The starting design is a nanobody (VHH) of 122 residues, modelled against a DUF2188 domain-containing protein from Lysobacter.

Target sequence: MRRVTFYAMQVGDHWEVACSQRGIEPQRHEDRARALAAAQEGAQGLWARERIATAVVVSEDDGGWHQAATYGDLLDF

Starting nanobody: QVQLVESGGGLVQAGASLRLSCAASGSVWGDESNGIGWYRQAPGKQRELVAAIIWSWFTENYADSVKGRFTISRDRAKNMVYLQMNSLKPEDTAVYYCNFIGKQIDFRWNSWGQGTQVTVSS

Residues are numbered sequentially along each chain, not by an antibody scheme. The binder sits mainly on the target's strands. Its CDR2 residues I54, W57 and N61 cover target Y7, M9 and A18, while framework L49 and A63 rest on target V11. In CDR3, I101 lies against target W65. Every structure and every effect on binding described here is computed, not measured.

Problem: Round 1 edits N110, a binder CDR3 residue with no consistent target contact. If the binder carried N110W, would its predicted binding get stronger?

Solution: No, it is predicted to stay about the same. The tryptophan only grazes target G64 and W65, probably burying too little surface to matter. The starting design remains the current lead.

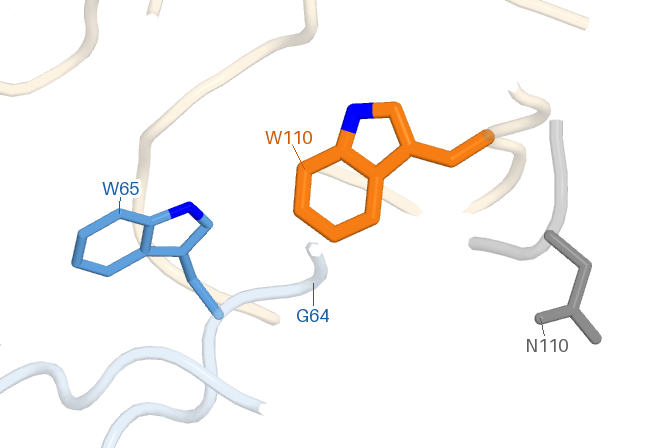
N110W near target G64 and W65, with the old side chain gray, the new one orange and target residues blue. Here and below, any dashes link polar atoms that lie close in one sampled model; a bond that most other predictions lack is treated as absent in the text.

Problem: Binder R108, also in CDR3, has no regular partner on the target. Characterise the predicted effect of R108L.

Solution: Strongly favourable: modelled binding improves greatly, and R108L joins the current lead. The leucine makes no lasting contact either, but the interface shifts. Binder I54 now packs against target S20, S56 hydrogen-bonds to the S20 backbone, and binder E48 replaces D64 as the acid near target D13. Binder W57 loses its packing on target Y7, and W112 its hydrogen bond to the target D62 backbone. The benefit is presumably indirect, perhaps through the shape of CDR3.

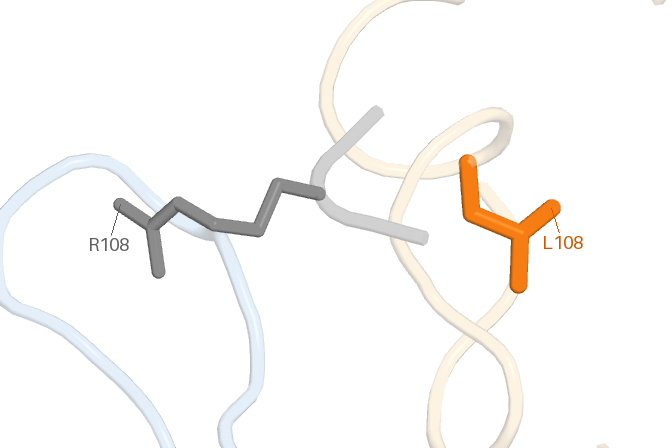
R108L, with no target residue near enough to be drawn.

Problem: Binder E32, in CDR1, brushes target R2. Determine whether the E32K variant is predicted to retain, exceed or fall short of the current lead's binding.

Solution: It falls far short, with no reliable modelled placement on the target. The glutamate's negative charge may help hold CDR1 near the positive R2, and lysine gives that up.

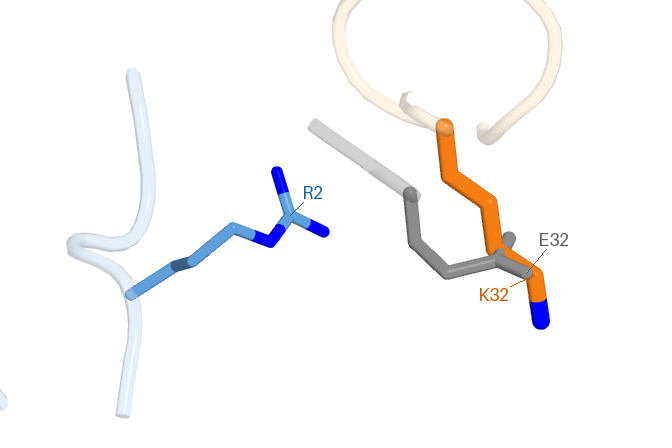
E32K beside target R2.

Problem: Binder I54, in CDR2, packs against target Y7 and S20. Would I54Y strengthen predicted binding?

Solution: No, predicted binding weakens sharply instead. The tyrosine reaches target Y7, M9 and A18, but binder F58 comes off target R22 and N61 comes off M9. Binder E48 also moves away from target D13. Tyrosine's particular shape or its polar hydroxyl may suit this largely nonpolar patch poorly, unsettling its CDR2 neighbours.

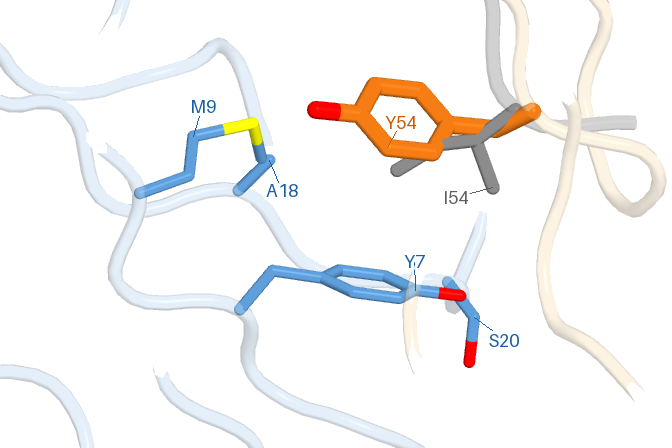
I54Y among target Y7, M9, A18 and S20.

Problem: Binder G102, in CDR3, lightly touches target Y7, V57 and W65. Characterise the predicted effect of G102Y.

Solution: Unfavourable: computed binding suffers, even though the tyrosine packs against target V57 and W65. Glycine may let the loop bend or approach the target in a way that a side chain hinders.

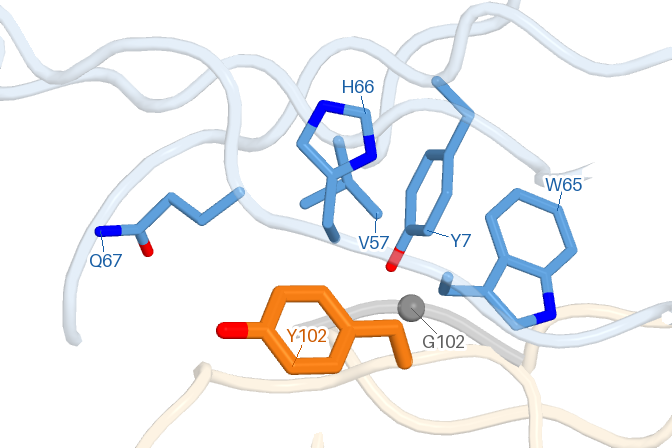
G102Y with target Y7, V57 and W65.

Problem: Binder F58, in CDR2, lies against target R22. Is the F58L variant predicted to retain, exceed or fall short of the current lead's binding?

Solution: It falls short in the prediction. The leucine only skims target G23, and binder I54 loses its packing on target S20. An aromatic face can stack on arginine's flat, charged end, which probably makes phenylalanine the better partner here.

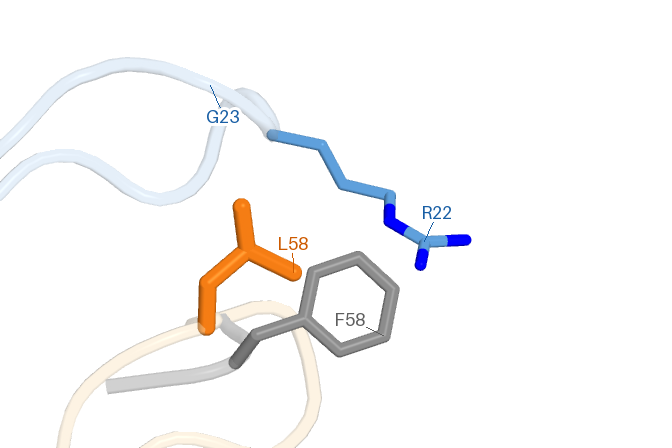
F58L near target R22 and G23.

Problem: Round 7 returns to binder E32 and its light contact with target R2. If the binder carried E32R, would its predicted binding get stronger?

Solution: No, it is expected to be much weaker, and the complex cannot be modelled with confidence. Like lysine, arginine removes the acid, and it may also repel target R2.

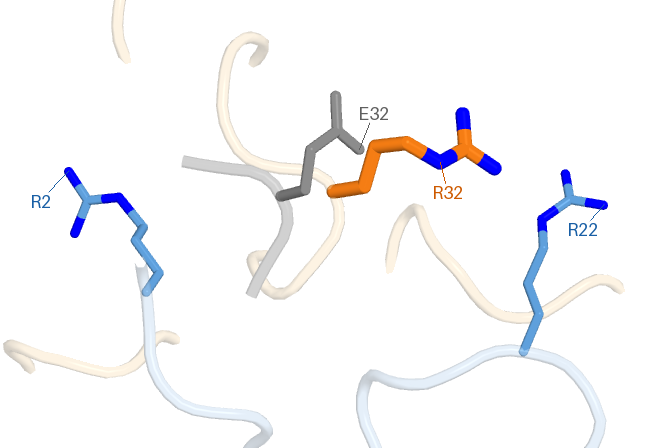
E32R with target R2 and R22.

Problem: Binder G102 sits at the edge of contact with target Y7, V57 and W65. Characterise the predicted effect of G102I.

Solution: Strongly unfavourable: predicted binding drops steeply, and no dependable arrangement emerges. Isoleucine branches close to the backbone, so it probably restricts the loop or crowds a space that glycine leaves free.

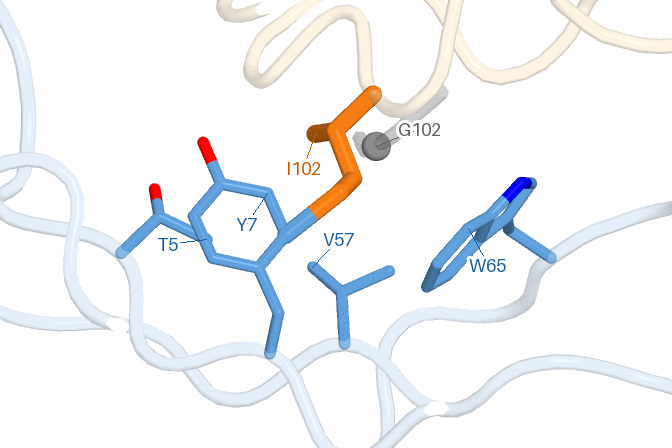
G102I among target T5, Y7, V57 and W65.

Problem: Binder N61, at the end of CDR2, packs against target M9 and E16 and hydrogen-bonds to E16. Determine how the N61F variant's predicted binding compares with the current lead's.

Solution: It falls far short, and the binder's modelled position becomes uncertain. Phenylalanine cannot donate the hydrogen bond to E16, and its ring is probably too large for the space asparagine fills.

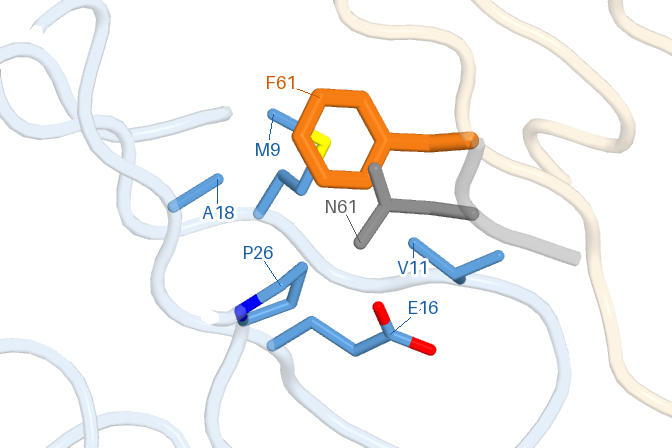
N61F with target M9, V11 and E16.

Problem: Round 10 puts an acid at binder G102, the glycine that grazes target Y7, V57 and W65. Would G102E strengthen predicted binding?

Solution: No, predicted binding weakens greatly, leaving no trustworthy model of the complex. A charge is probably unwelcome beside these largely nonpolar residues. Since aromatic, aliphatic and acidic replacements all lose ground, the simplest inference is that the position needs glycine's small size or flexibility.

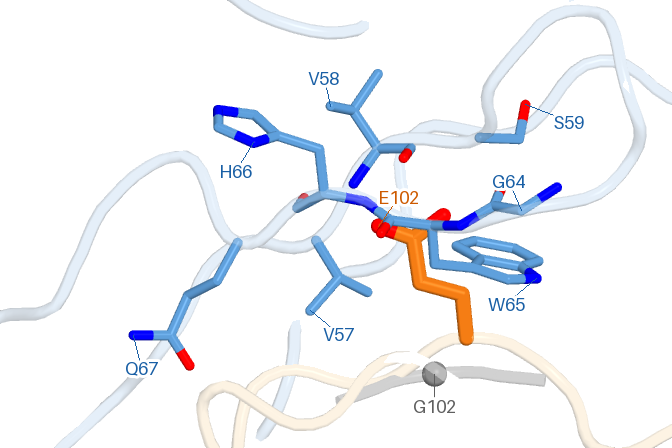
G102E near target V57, G64, W65 and Q67.

Problem: In the current lead, binder S33 of CDR1 packs against target R2 and makes a backbone hydrogen bond with target Y7. Characterise the predicted effect of S33I.

Solution: Neutral: computed binding is essentially unaltered, and the edit is not kept. The isoleucine has no consistent contact, but binder N34 now packs against and hydrogen-bonds to target Y7. Binder D31 loses its salt bridge with target R2, while I54 comes off target S20 and N61 off M9. The new hold on Y7 may offset these losses.

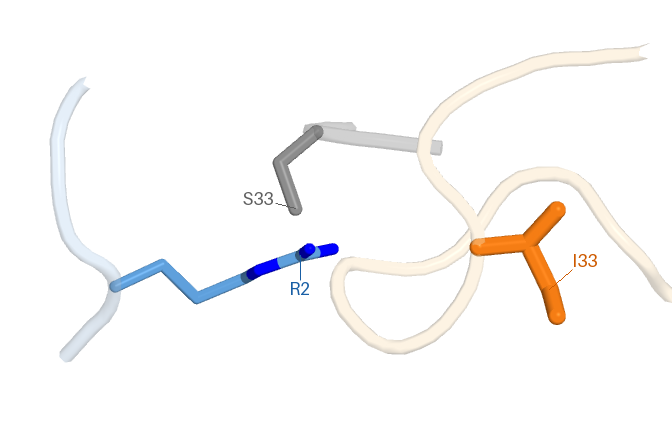
S33I near target R2.

Problem: Round 12 shortens binder E32, which lightly touches target R2, to alanine. Is the E32A variant predicted to retain, exceed or fall short of the current lead's binding?

Solution: It falls far short, without a convincing modelled fit. Alanine adds neither bulk nor positive charge, so repulsion alone cannot explain the results at this position. The glutamate itself seems to matter, perhaps by attracting R2 or shaping CDR1, though its slight contact does not settle which.

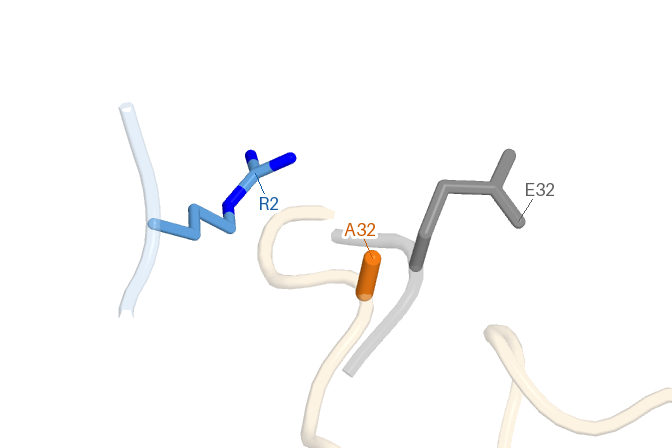
E32A beside target R2.

Problem: Binder N61 rests against target M9 and hydrogen-bonds to target E16. If the binder carried N61Y, would its predicted binding get stronger?

Solution: No, it is predicted to be far weaker, and the binder finds no well-defined position. Tyrosine can donate a hydrogen bond, but its hydroxyl lies much farther from the backbone than asparagine's amide. Both aromatic edits suggest that this site wants a compact donor.

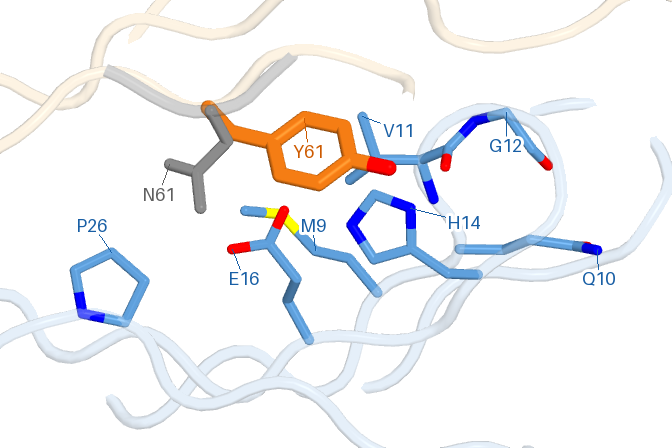
N61Y among target M9, V11, H14 and E16.

Problem: Binder W109, in CDR3, makes no sustained contact with the target. Characterise the predicted effect of W109N.

Solution: Unfavourable: modelled binding suffers. The asparagine also lacks a regular partner, and binder I54 loses its packing on target S20. Direct contacts do not explain the result, though the tryptophan may help support CDR3.

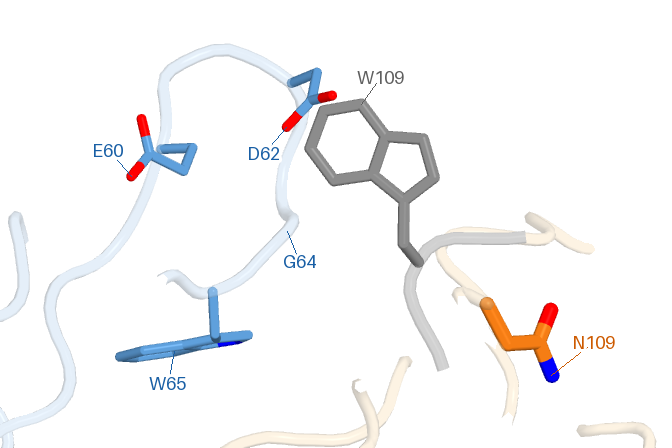
W109N with target E60, D62, G64 and W65.

Problem: Binder I101, in CDR3, packs against target W65. Determine how the I101A variant's predicted binding compares with the current lead's.

Solution: It falls far short, and the prediction no longer places the binder securely. Alanine's methyl group is probably too short to cover the W65 ring, removing a hydrophobic anchor on this side of the interface.

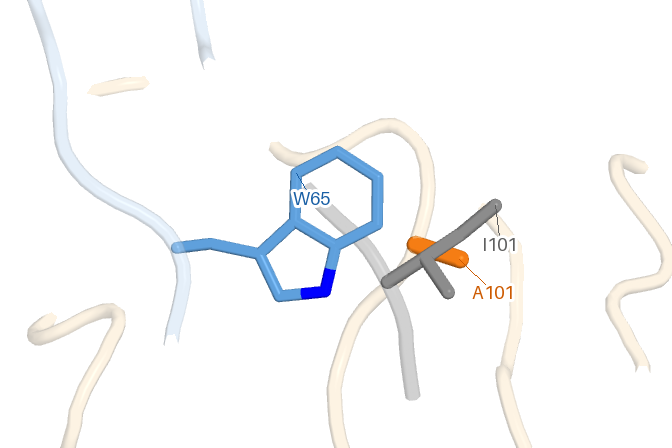
I101A beside target W65.

Problem: Binder I105, in CDR3, has no persistent target contact. Would I105T strengthen predicted binding?

Solution: No, predicted binding weakens instead. The threonine makes no lasting contact either. Binder F100 gains a backbone hydrogen bond with target W65, while I54 comes away from target S20. These changes give no clear cause, but a more polar residue may alter how the loop settles.

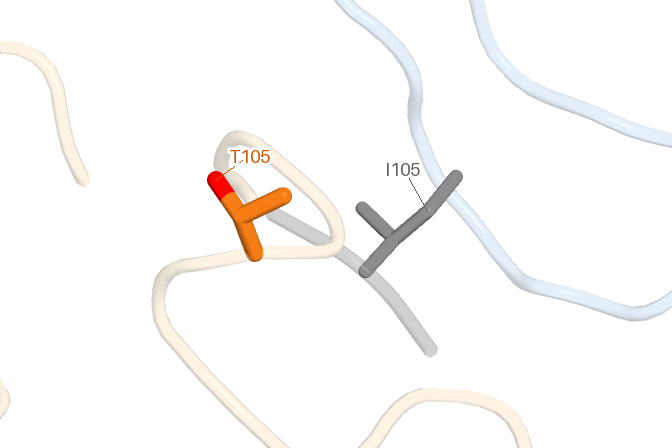
I105T, with no target residue within drawing range.

Problem: Round 17 revisits binder I54, which lies against target Y7 and S20. Characterise the predicted effect of I54W.

Solution: Strongly favourable: computed binding improves greatly, and I54W joins R108L in the current lead. The tryptophan packs against target Y7 and M9. Binder W57 takes over the packing on target S20 and N61 gains target V11, although S56 loses its hydrogen bond to the S20 backbone. The broad indole probably covers this patch well while letting its neighbours stay seated. Tyrosine also reaches Y7 and M9 yet fares much worse, so ring shape or polarity seems to matter beyond simply being aromatic.

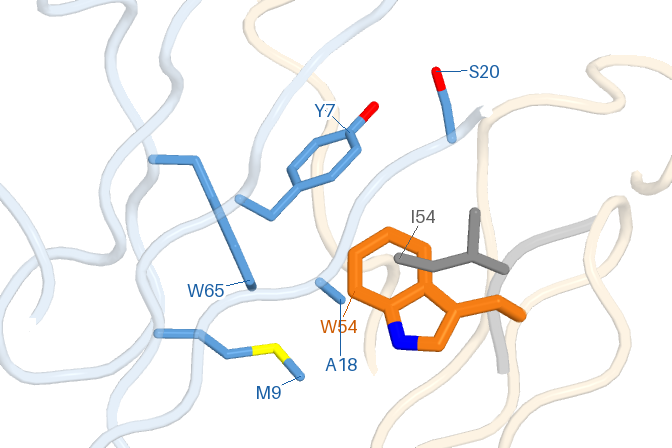
I54W among target Y7, M9, A18, S20 and W65.

Problem: In the current lead, binder W57 of CDR2 packs against target Y7, C19, S20 and R22. Is the W57N variant predicted to retain, exceed or fall short of that design's binding?

Solution: It falls far short in the prediction. The asparagine hydrogen-bonds to the target C19 backbone but gives up the packing. Binder D31 also loses its salt bridge with target R2, and N61 its contact with target V11. A small polar group apparently cannot replace so broad a surface.

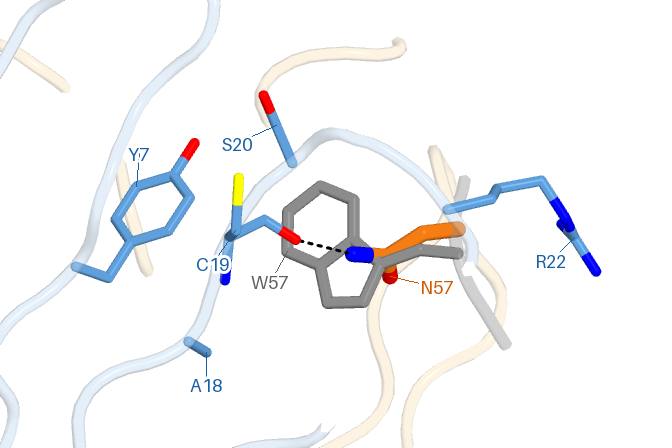
W57N with target Y7, C19, S20 and R22.

The best design overall carries R108L and I54W. It is predicted to bind far better than the starting nanobody, with moderate confidence in the modelled interface.

Final sequence: QVQLVESGGGLVQAGASLRLSCAASGSVWGDESNGIGWYRQAPGKQRELVAAIWWSWFTENYADSVKGRFTISRDRAKNMVYLQMNSLKPEDTAVYYCNFIGKQIDFLWNSWGQGTQVTVSS

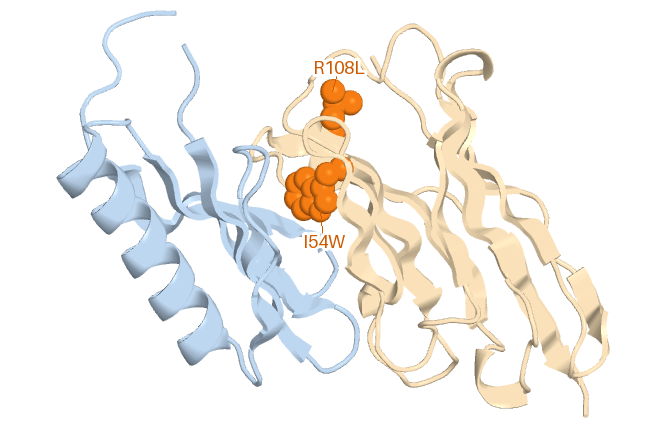
The whole final complex, with the target pale blue, the binder pale orange and the side chains that differ from the start as orange spheres.

The predictions favour a binder that covers the target's exposed strands with broad, largely nonpolar side chains. Binder W54 lies on target Y7 and M9, W57 spreads from target Y7 to R22, and I101 covers target W65. Beside them, position 61 favours a compact hydrogen-bond donor for target E16. Phenylalanine is preferred to leucine at 58, although its contact with target R22 is not a steady feature of the final model.

The framework completes the modelled interface. Binder L49 and A63 rest on target V11, L49 makes a backbone hydrogen bond with target G12, and W112 lies on target G63. At the edges, binder Q104 meets target Q67, and binder D31 and D64 form salt bridges with target R2 and R28 respectively. These positions are untested by edits, as is binder E48, which sits near the like charge of target D13.

The predictions also favour keeping glutamate at binder position 32 and glycine at 102, along with hydrophobic I105, L108 and W109, which seem to act indirectly. They argue against shrinking W57 or I101, placing an aromatic ring at 61 or tyrosine at 54, and filling the space at 102 merely to add contact.